Computed effects of side-chain replacements in an antibody Fv against thioredoxin from Roseimicrobium

Target, thioredoxin from Roseimicrobium (possibly one domain of a longer protein): MITITDANFEAEVSDSSLPVIVDVWGDHCGSCRAMEPVLKQIATEREGQLKLCKLNLYDAPATGLRFNIRALPTFLFFKEGELVGRHSGTISKDGLLRVGGLL
Starting antibody Fv, VH and VL: VH: EVQLVQSGAEVKKPGASVKVSCKASGYTFTDHALSWVRQAPGQRLEWMGYIDPENGETKYNEKFTGRVTITRDTSASTAYMELSSLRSEDTAVYYCARDLFPVIDEDDTVFDYWGQGTLVTVSS VL: DIQMTQSPSSLSASVGDRVTITCRASQDVGPLLNWYQQKPGKAPKLLLYYAKHLQSGVPSRFSGSGSGTDYTLTISSLQPEDFATYFCQQGLSDPPTFGGGTKVEIK

Predicted starting complex, target first:
Amino acid sequence: MITITDANFEAEVSDSSLPVIVDVWGDHCGSCRAMEPVLKQIATEREGQLKLCKLNLYDAPATGLRFNIRALPTFLFFKEGELVGRHSGTISKDGLLRVGGLL
Amino acid sequence: EVQLVQSGAEVKKPGASVKVSCKASGYTFTDHALSWVRQAPGQRLEWMGYIDPENGETKYNEKFTGRVTITRDTSASTAYMELSSLRSEDTAVYYCARDLFPVIDEDDTVFDYWGQGTLVTVSS
Amino acid sequence: DIQMTQSPSSLSASVGDRVTITCRASQDVGPLLNWYQQKPGKAPKLLLYYAKHLQSGVPSRFSGSGSGTDYTLTISSLQPEDFATYFCQQGLSDPPTFGGGTKVEIK
């Protein structure tokens, strides 16, 4: 999984030829940790089909403000640089992929 | 530009109440929580409570529970803090302060803009 | 409540000096630690948030570091306008709490 910062967001997300899932997380978030196995499973199963990224809200505050992040975890879904979906909180693997239109 | 302009200095007697106003401009008033923070002479800053201007929800420091009431008037883009049953140890400068980020479900407090402060003097 | 301890409580320095101020929290707050500057008779001004991120309009001579319970504010080359009191503040939990301050005075 690729780490997103305020500096590389455009290159990794906006310019991506693949659909992108951005996991917005933070240091004191237990439910963010609970989602890590789900995201690793998606990353393995969908290699070459989608890009999984992680964004620490406290390392990327400008990006957090841009997307109005109000809860953790928040998953942002991008296709061709456009935000096409979002979900806040824990969710099943299939639920997450369904929100992104990736099933 | 973001500005927080507070009402002027107050002189009060013990047992009275004071109400300080904080008028916001340069941003969407309902997008940011507003806190009240005081500083007694020579003392550290002390958070009193906040209001979410969107829904009027408040939270108070338990030290002040029962004496502090925070309100807002969204049409005037103004928040108010009322402190009752004043004592001499309530002599302080009272600030309003804006949270940097939009209203957040979890605690995550950063005060990016501050009012100029309102001196409240409590003396007999 | 999370206690915030600053050191030193005061220091004397000359223009051009490198100044280092420390802040210790009674528990892990990282990186939800902010720094403010306050001049006499004025409101605090945000310098840094989330330990290291510079607020808009703050000069790059200010920097922050640290994690967990221990944080540092550094002024790389002290300027005449930097003589002030500096406060840390944890933003992890309510009530947000402030350090006792560090007064930076002209030598």

Thioredoxins are small proteins that reduce disulfide bonds in other proteins. Structures and outcomes alike are computed here: they are plausible predictions from a structural model, and none has been checked by experiment. Residues are numbered sequentially along each chain, so antibody numbers may differ from standard schemes.

The modelled site on the target combines helical residues (L57, Y58, D59, P61, G64 and L65) with loop residues (D27, H28, R70 and L72). It is a largely nonpolar surface with charge at its edges: acidic D27 and D59, and basic R70. In the starting design, VL supplies most of the contacts. VL P31 rests on target D27 and Y58, and VL L32 also meets Y58. VL Y49 lies against P61, while VL Y50 covers both Y58 and P61. VL K52 forms a salt bridge with D59. The side chain of VL H53 hydrogen-bonds to the backbone of Y58 and touches D59 and P61. At H28, the VL G30 backbone makes a hydrogen bond and VL L92 adds a nonpolar contact. From the third CDR of VH, F101 sits on P61 and L65, I104 lies against R70, and D105 shares a backbone-to-backbone hydrogen bond with R70.

Each variant below is built on the template, meaning the best design so far, and is compared with it. The starting design is the first template.

1. This variant carries VL G30A and VL L92I. Both positions face target H28, G30 through a backbone hydrogen bond and L92 through its side chain. The pair is predicted to be strongly harmful, and the template is unchanged. The model does not place either new residue with confidence, so no new contacts can be read. Both replacements are conservative in polarity, which suggests that shape matters near H28, but the variant cannot say which of them is responsible.

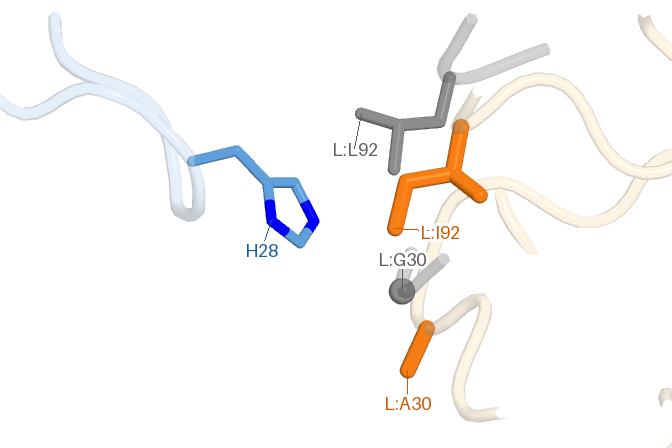
VL G30A and L92I near target H28, with the old side chains in gray, the new ones in orange and the target in blue. Only one of the repeated predictions is pictured each time, with dashes for its possible hydrogen bonds; the text follows the consensus of the predictions, so the two can differ.

2. The replacement is VL Y50W, in the second CDR of VL, where Y50 lies across target Y58 and P61. The variant is superior by the score and becomes the template, so W50 is carried forward. W50 holds both earlier contacts and reaches L57 as well. The likely reason is size: tryptophan offers a larger aromatic surface to this nonpolar patch. Elsewhere, VH D108 comes to rest on Y58, while VH F101 no longer touches P61.

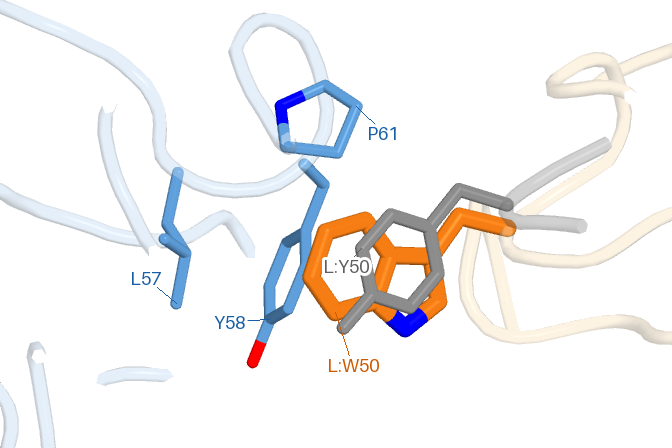
VL Y50W with target residues L57, Y58 and P61.

3. The replacement is VL H53I. The H53 side chain hydrogen-bonds to the backbone of target Y58 and also contacts D59 and P61. The variant is a much poorer predicted binder, and H53 stays in the template. The position of I53 is too uncertain for its contacts to be described. An isoleucine side chain cannot form hydrogen bonds, so losing the one to Y58 probably accounts for some of the harm.

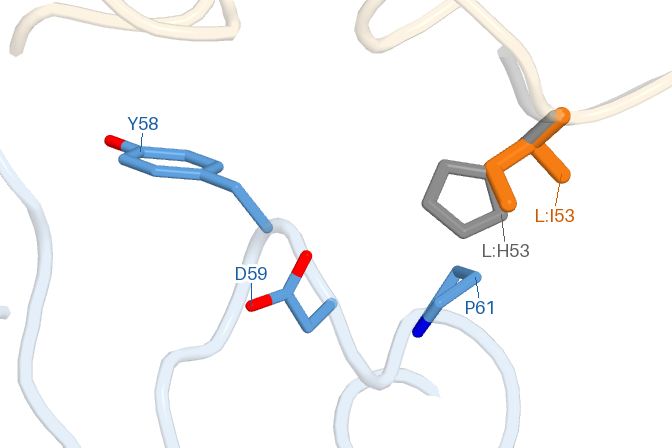
VL H53I, laid onto the pose of the earlier design, with target residues Y58, D59 and P61.

4. Two neighbors in the third CDR of VH change together: D105L and E106L. In the current template, neither acidic residue holds a steady contact with the target. This variant is a better predicted binder, and both leucines enter the template. L106 now lies against target L57, R70, A71 and L72, whereas L105 only grazes R70. VH V103 gains a contact with R70 as VH P102 loses one. A nonpolar side chain plausibly suits the L57, A71 and L72 surface better than an acid does, although the two replacements are not tested apart.

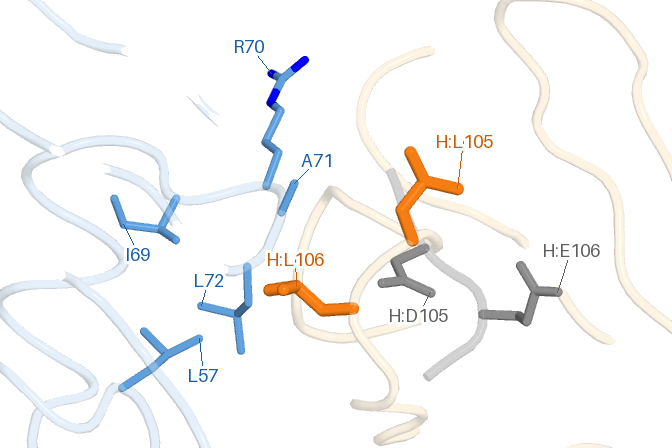
VH D105L and E106L, with the old binder laid onto the new pose, near target residues L57, I69, R70, A71 and L72.

5. This variant combines VH L106A with VL L92Y. L106 covers target L57, R70, A71 and L72, and L92 rests on H28. By the score the pair is inferior, so both leucines remain in the template. A106 has no steady contact with the target, while Y92 still meets H28. The small alanine side chain has probably given up the nonpolar contact made by leucine, but a cost from Y92 cannot be excluded.

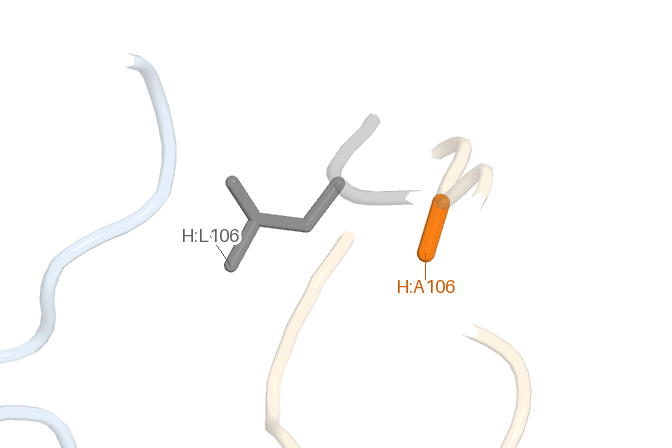
VH L106A, with the old binder laid onto the new pose; no target residue is close enough to be drawn.

6. The replacements are VH V103D and VL W50I. V103 lies against target R70, and W50 spans L57, Y58 and P61. Together they are predicted to be very harmful, and the template stands. Neither new side chain is placed reliably. Isoleucine lacks the broad aromatic face of tryptophan, which may matter at this patch. The share due to D103 is unknown, even though its negative charge might have been expected to suit R70.

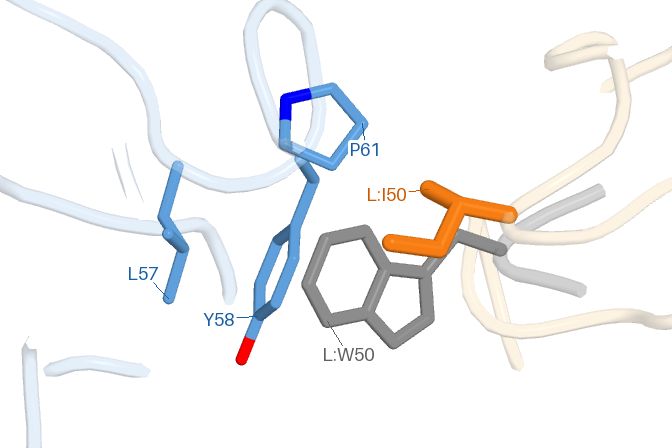
VL W50I with target residues L57, Y58 and P61.

7. Four replacements come together: VH F101Y, VH L105F, VL D28E and VL Y49E. F101 touches target L65, L105 grazes R70, D28 makes slight contact with H28, and Y49 lies against P61. The variant is inferior by a wide margin, and none of the four is adopted. All four new residues are modelled without confidence. The most obvious chemical mismatch is a charged glutamate facing nonpolar P61, but this combination alone cannot assign the blame.

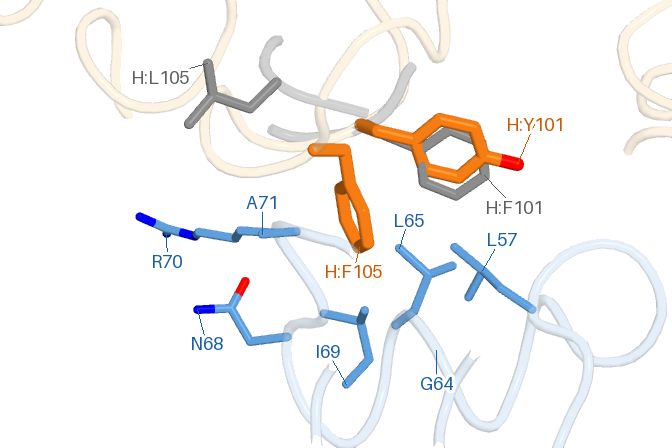
VH F101Y and L105F, laid onto the pose of the earlier design, with target residues L57, G64, L65, N68, I69, R70 and A71.

8. Here VL Y49E is the only replacement. Y49, a framework residue, contributes its aromatic ring to the contact with target P61. On its own the change is predicted to be severely harmful, and Y49 is retained. E49 has no dependable modelled position. Glutamate is charged and has no ring, so it is probably a poor partner for proline. The result also shows that this replacement alone is enough to spoil the prediction, without clearing the others it was combined with before.

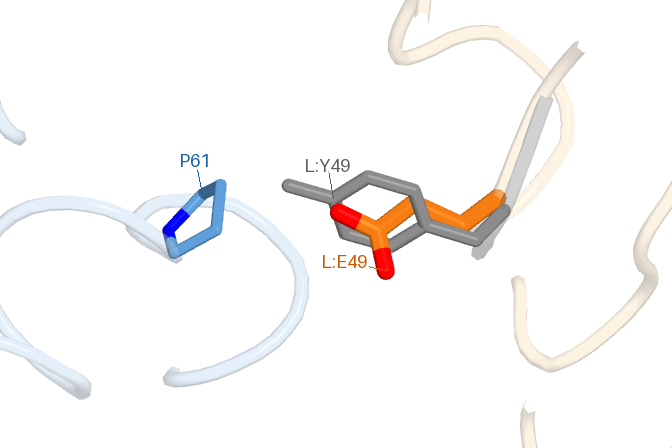
VL Y49E, laid onto the pose of the earlier design, with target residue P61.

9. The replacements are VH D99G, VH P102N, VH V103L and VL V29I. D99 has no steady target contact, P102 brushes N68 and R70, V103 lies against R70, and V29 grazes H28. The variant is superior by the score, and all four replacements join the template. N102 now makes a backbone hydrogen bond to R70 and touches it more fully, L103 only skims R70, and G99 and I29 contact the target no more than their predecessors did. The firmer hold of N102 on R70 may explain the gain, but the four effects are not separated.

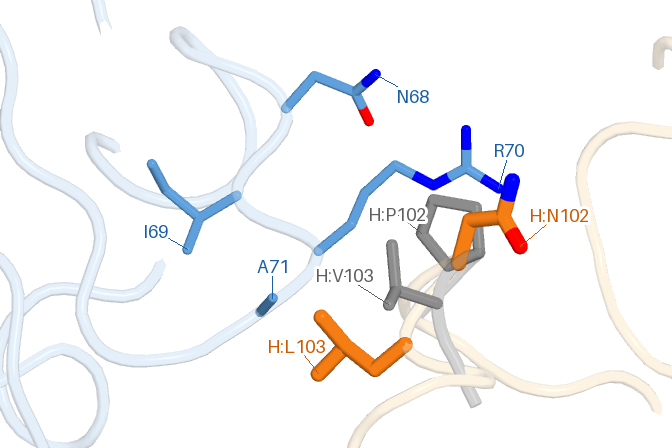
VH P102N and V103L with target residues N68, I69, R70 and A71.

10. This variant carries VH L106S, VL G30R, VL P31K and VL L92Q. In the present template, L106 only brushes target L72, the G30 backbone bonds to H28, P31 covers D27 and Y58, and L92 rests on H28. The result is a far poorer predicted binder, and the template keeps all four original residues. R30 does hydrogen-bond to H28 and lie against it, but S106, K31 and Q92 have no steady contacts. The VL K52 salt bridge with D59 also disappears. New contacts from VH D31 to R70, VH L100 to L65 and VH D108 to Y58 do not compensate. Exchanging nonpolar side chains for polar ones is a likely cause, though no single replacement can be blamed.

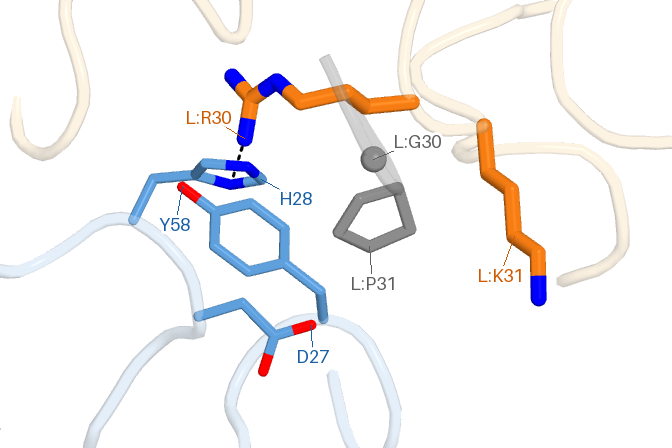
VL G30R and P31K with target residues D27, H28 and Y58.

11. The replacements are VH A33E and VH T109R. Neither A33 nor T109 has a steady contact with the target. The pair is predicted to be harmless, with a score about level with the template, and it is not carried forward. E33 and R109 make no steady contacts either, which probably explains the small effect. VH L103 does gain a contact with L57, and VH L105 one with A71, without a visible benefit.

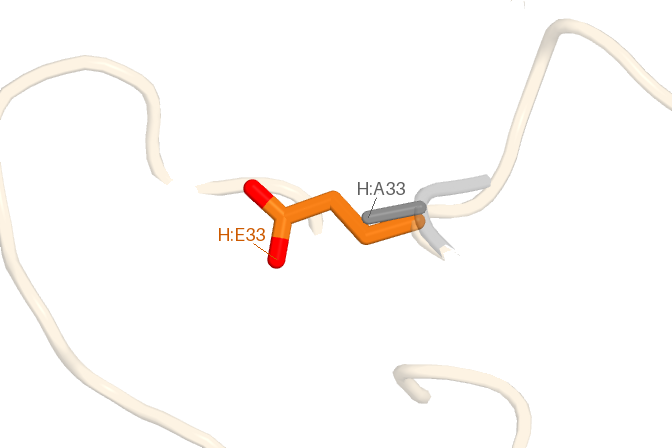
VH A33E; no target residue is close enough to be drawn.

12. The replacement is VL P31V, in the first CDR of VL, where P31 lies against target D27 and Y58. The variant is inferior by a large margin, and P31 remains. V31 merely grazes Y58 and no longer reaches D27. Since valine is also nonpolar, polarity is unlikely to be the issue; the ring shape of proline may fit this spot better.

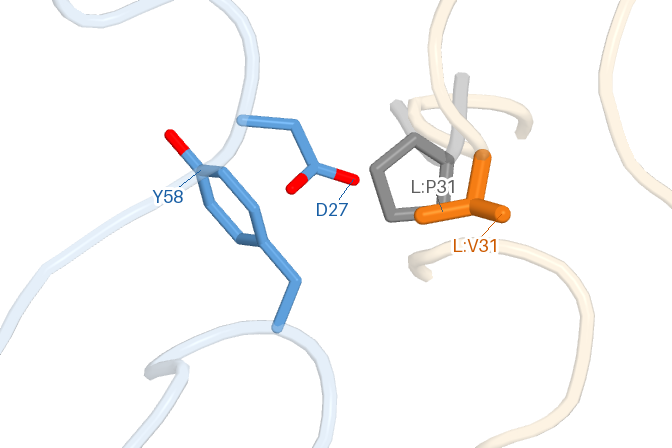
VL P31V with target residues D27 and Y58.

13. This variant joins VL W50Y to VL L92S. W50 spans target L57, Y58 and P61, and L92 rests on H28. The pair is predicted to be highly harmful, so W50 and L92 stay. Y50 still covers Y58 and P61 but not L57, and S92 has no steady contact. The K52 salt bridge with D59 is lost again, while VH D31, L100 and F101 gain contacts with R70, L65 and L57 respectively. Less nonpolar surface at both positions is a plausible reason, with the shares unknown.

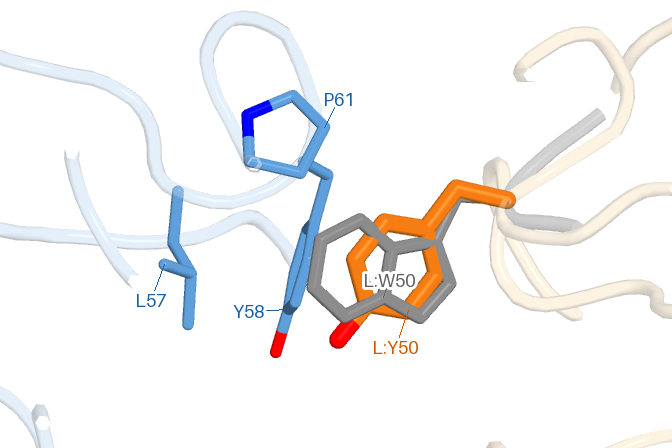
VL W50Y with target residues L57, Y58 and P61.

14. The replacement is VL D28E. D28 makes only slight contact with target H28. The score is essentially unchanged, so the replacement is predicted to be harmless and the template keeps D28. E28 grazes H28 in the same way. Both side chains are acidic and differ little in length, which fits the flat result.

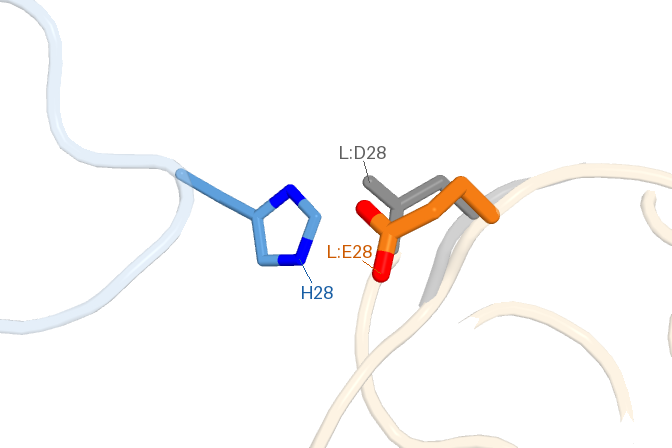
VL D28E with target residue H28.

15. VL Y49E is tried again, now on the later template, where Y49 still lies against target P61. The variant is again a far poorer predicted binder, and Y49 stays. E49 cannot be placed with confidence here either. The same mismatch between a charged side chain and nonpolar P61 is the likely explanation, and the changes made to the template since the earlier test do not relieve it.

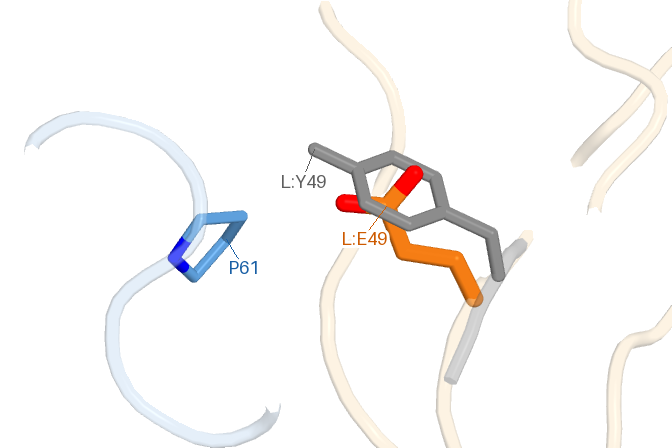
VL Y49E with target residue P61.

16. The replacement is VL P31W, at the position that contacts target D27 and Y58. The change is predicted to be severely harmful, and P31 is kept. No trustworthy contacts can be read for W31. Tryptophan is much bulkier than proline, so it may simply not fit.

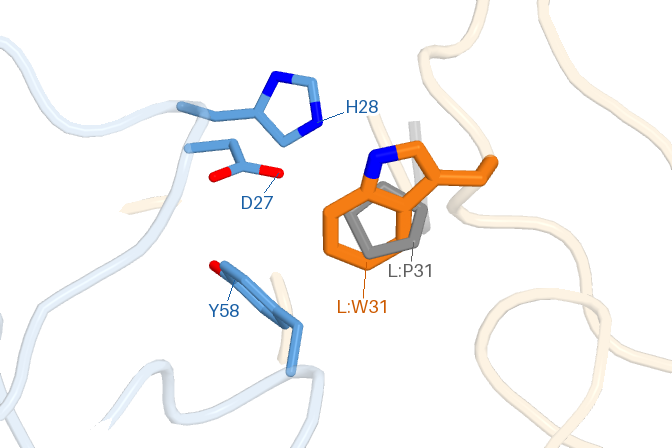
VL P31W with target residues D27, H28 and Y58.

The best design overall is therefore the template set by variant 9. It carries VH D99G, P102N, V103L, D105L and E106L, with VL V29I and Y50W. It is a far better predicted binder than the starting design, although its interface is modelled with only moderate confidence.

Final design, VH and VL: VH: EVQLVQSGAEVKKPGASVKVSCKASGYTFTDHALSWVRQAPGQRLEWMGYIDPENGETKYNEKFTGRVTITRDTSASTAYMELSSLRSEDTAVYYCARGLFNLILLDDTVFDYWGQGTLVTVSS VL: DIQMTQSPSSLSASVGDRVTITCRASQDIGPLLNWYQQKPGKAPKLLLYWAKHLQSGVPSRFSGSGSGTDYTLTISSLQPEDFATYFCQQGLSDPPTFGGGTKVEIK

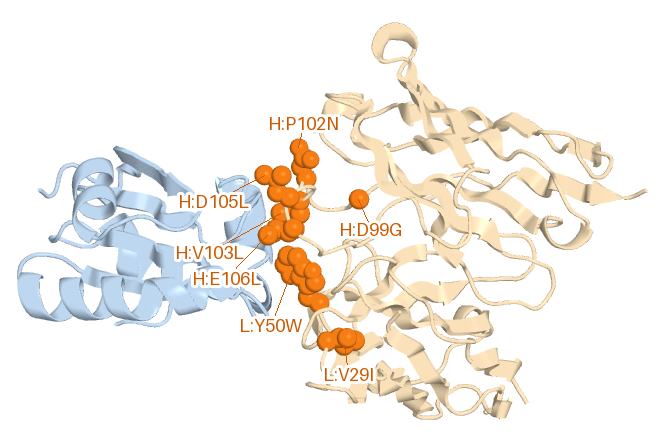
The whole final complex, with the target in pale blue, the binder in pale orange and the side chains that differ from the start as orange spheres.

What this target wants from a binder, as far as the predictions favor it, is a mostly nonpolar, closely fitted VL surface with a few well-placed polar contacts. At VL 50, a large aromatic side chain is favored over L57, Y58 and P61: tryptophan improves on tyrosine when tested alone, while the later returns to smaller side chains came with other changes. VL 49 should stay aromatic against P61, and glutamate is best avoided, since it fails alone on two templates. VL 31 favors proline; valine and tryptophan each do badly alone, so neither similar polarity nor added bulk is enough. VL 53 favors histidine, whose side chain can hydrogen-bond to the backbone of Y58.

Around H28, glycine at VL 30 and leucine at VL 92 are the safer choices, but every alternative was tested in combination, so the evidence is weaker. VL L32 on Y58 and VL K52 paired with D59 were never varied; keeping them is prudent rather than proven.

In VH, leucines at 105 and 106 are favored together over the acids, with 106 making the broader contact when introduced. Asparagine at 102 offers a hold on R70, but its benefit is not isolated from its companions. VH F101, on P61 and L65, is worth keeping, though its one replacement was not tested alone. Positions away from the target, such as VH 33 and 109, appear tolerant, as does an acidic exchange at VL 28. The clearest things to avoid are a charge against P61, a reshaped VL 31 and the loss of the VL H53 hydrogen bond.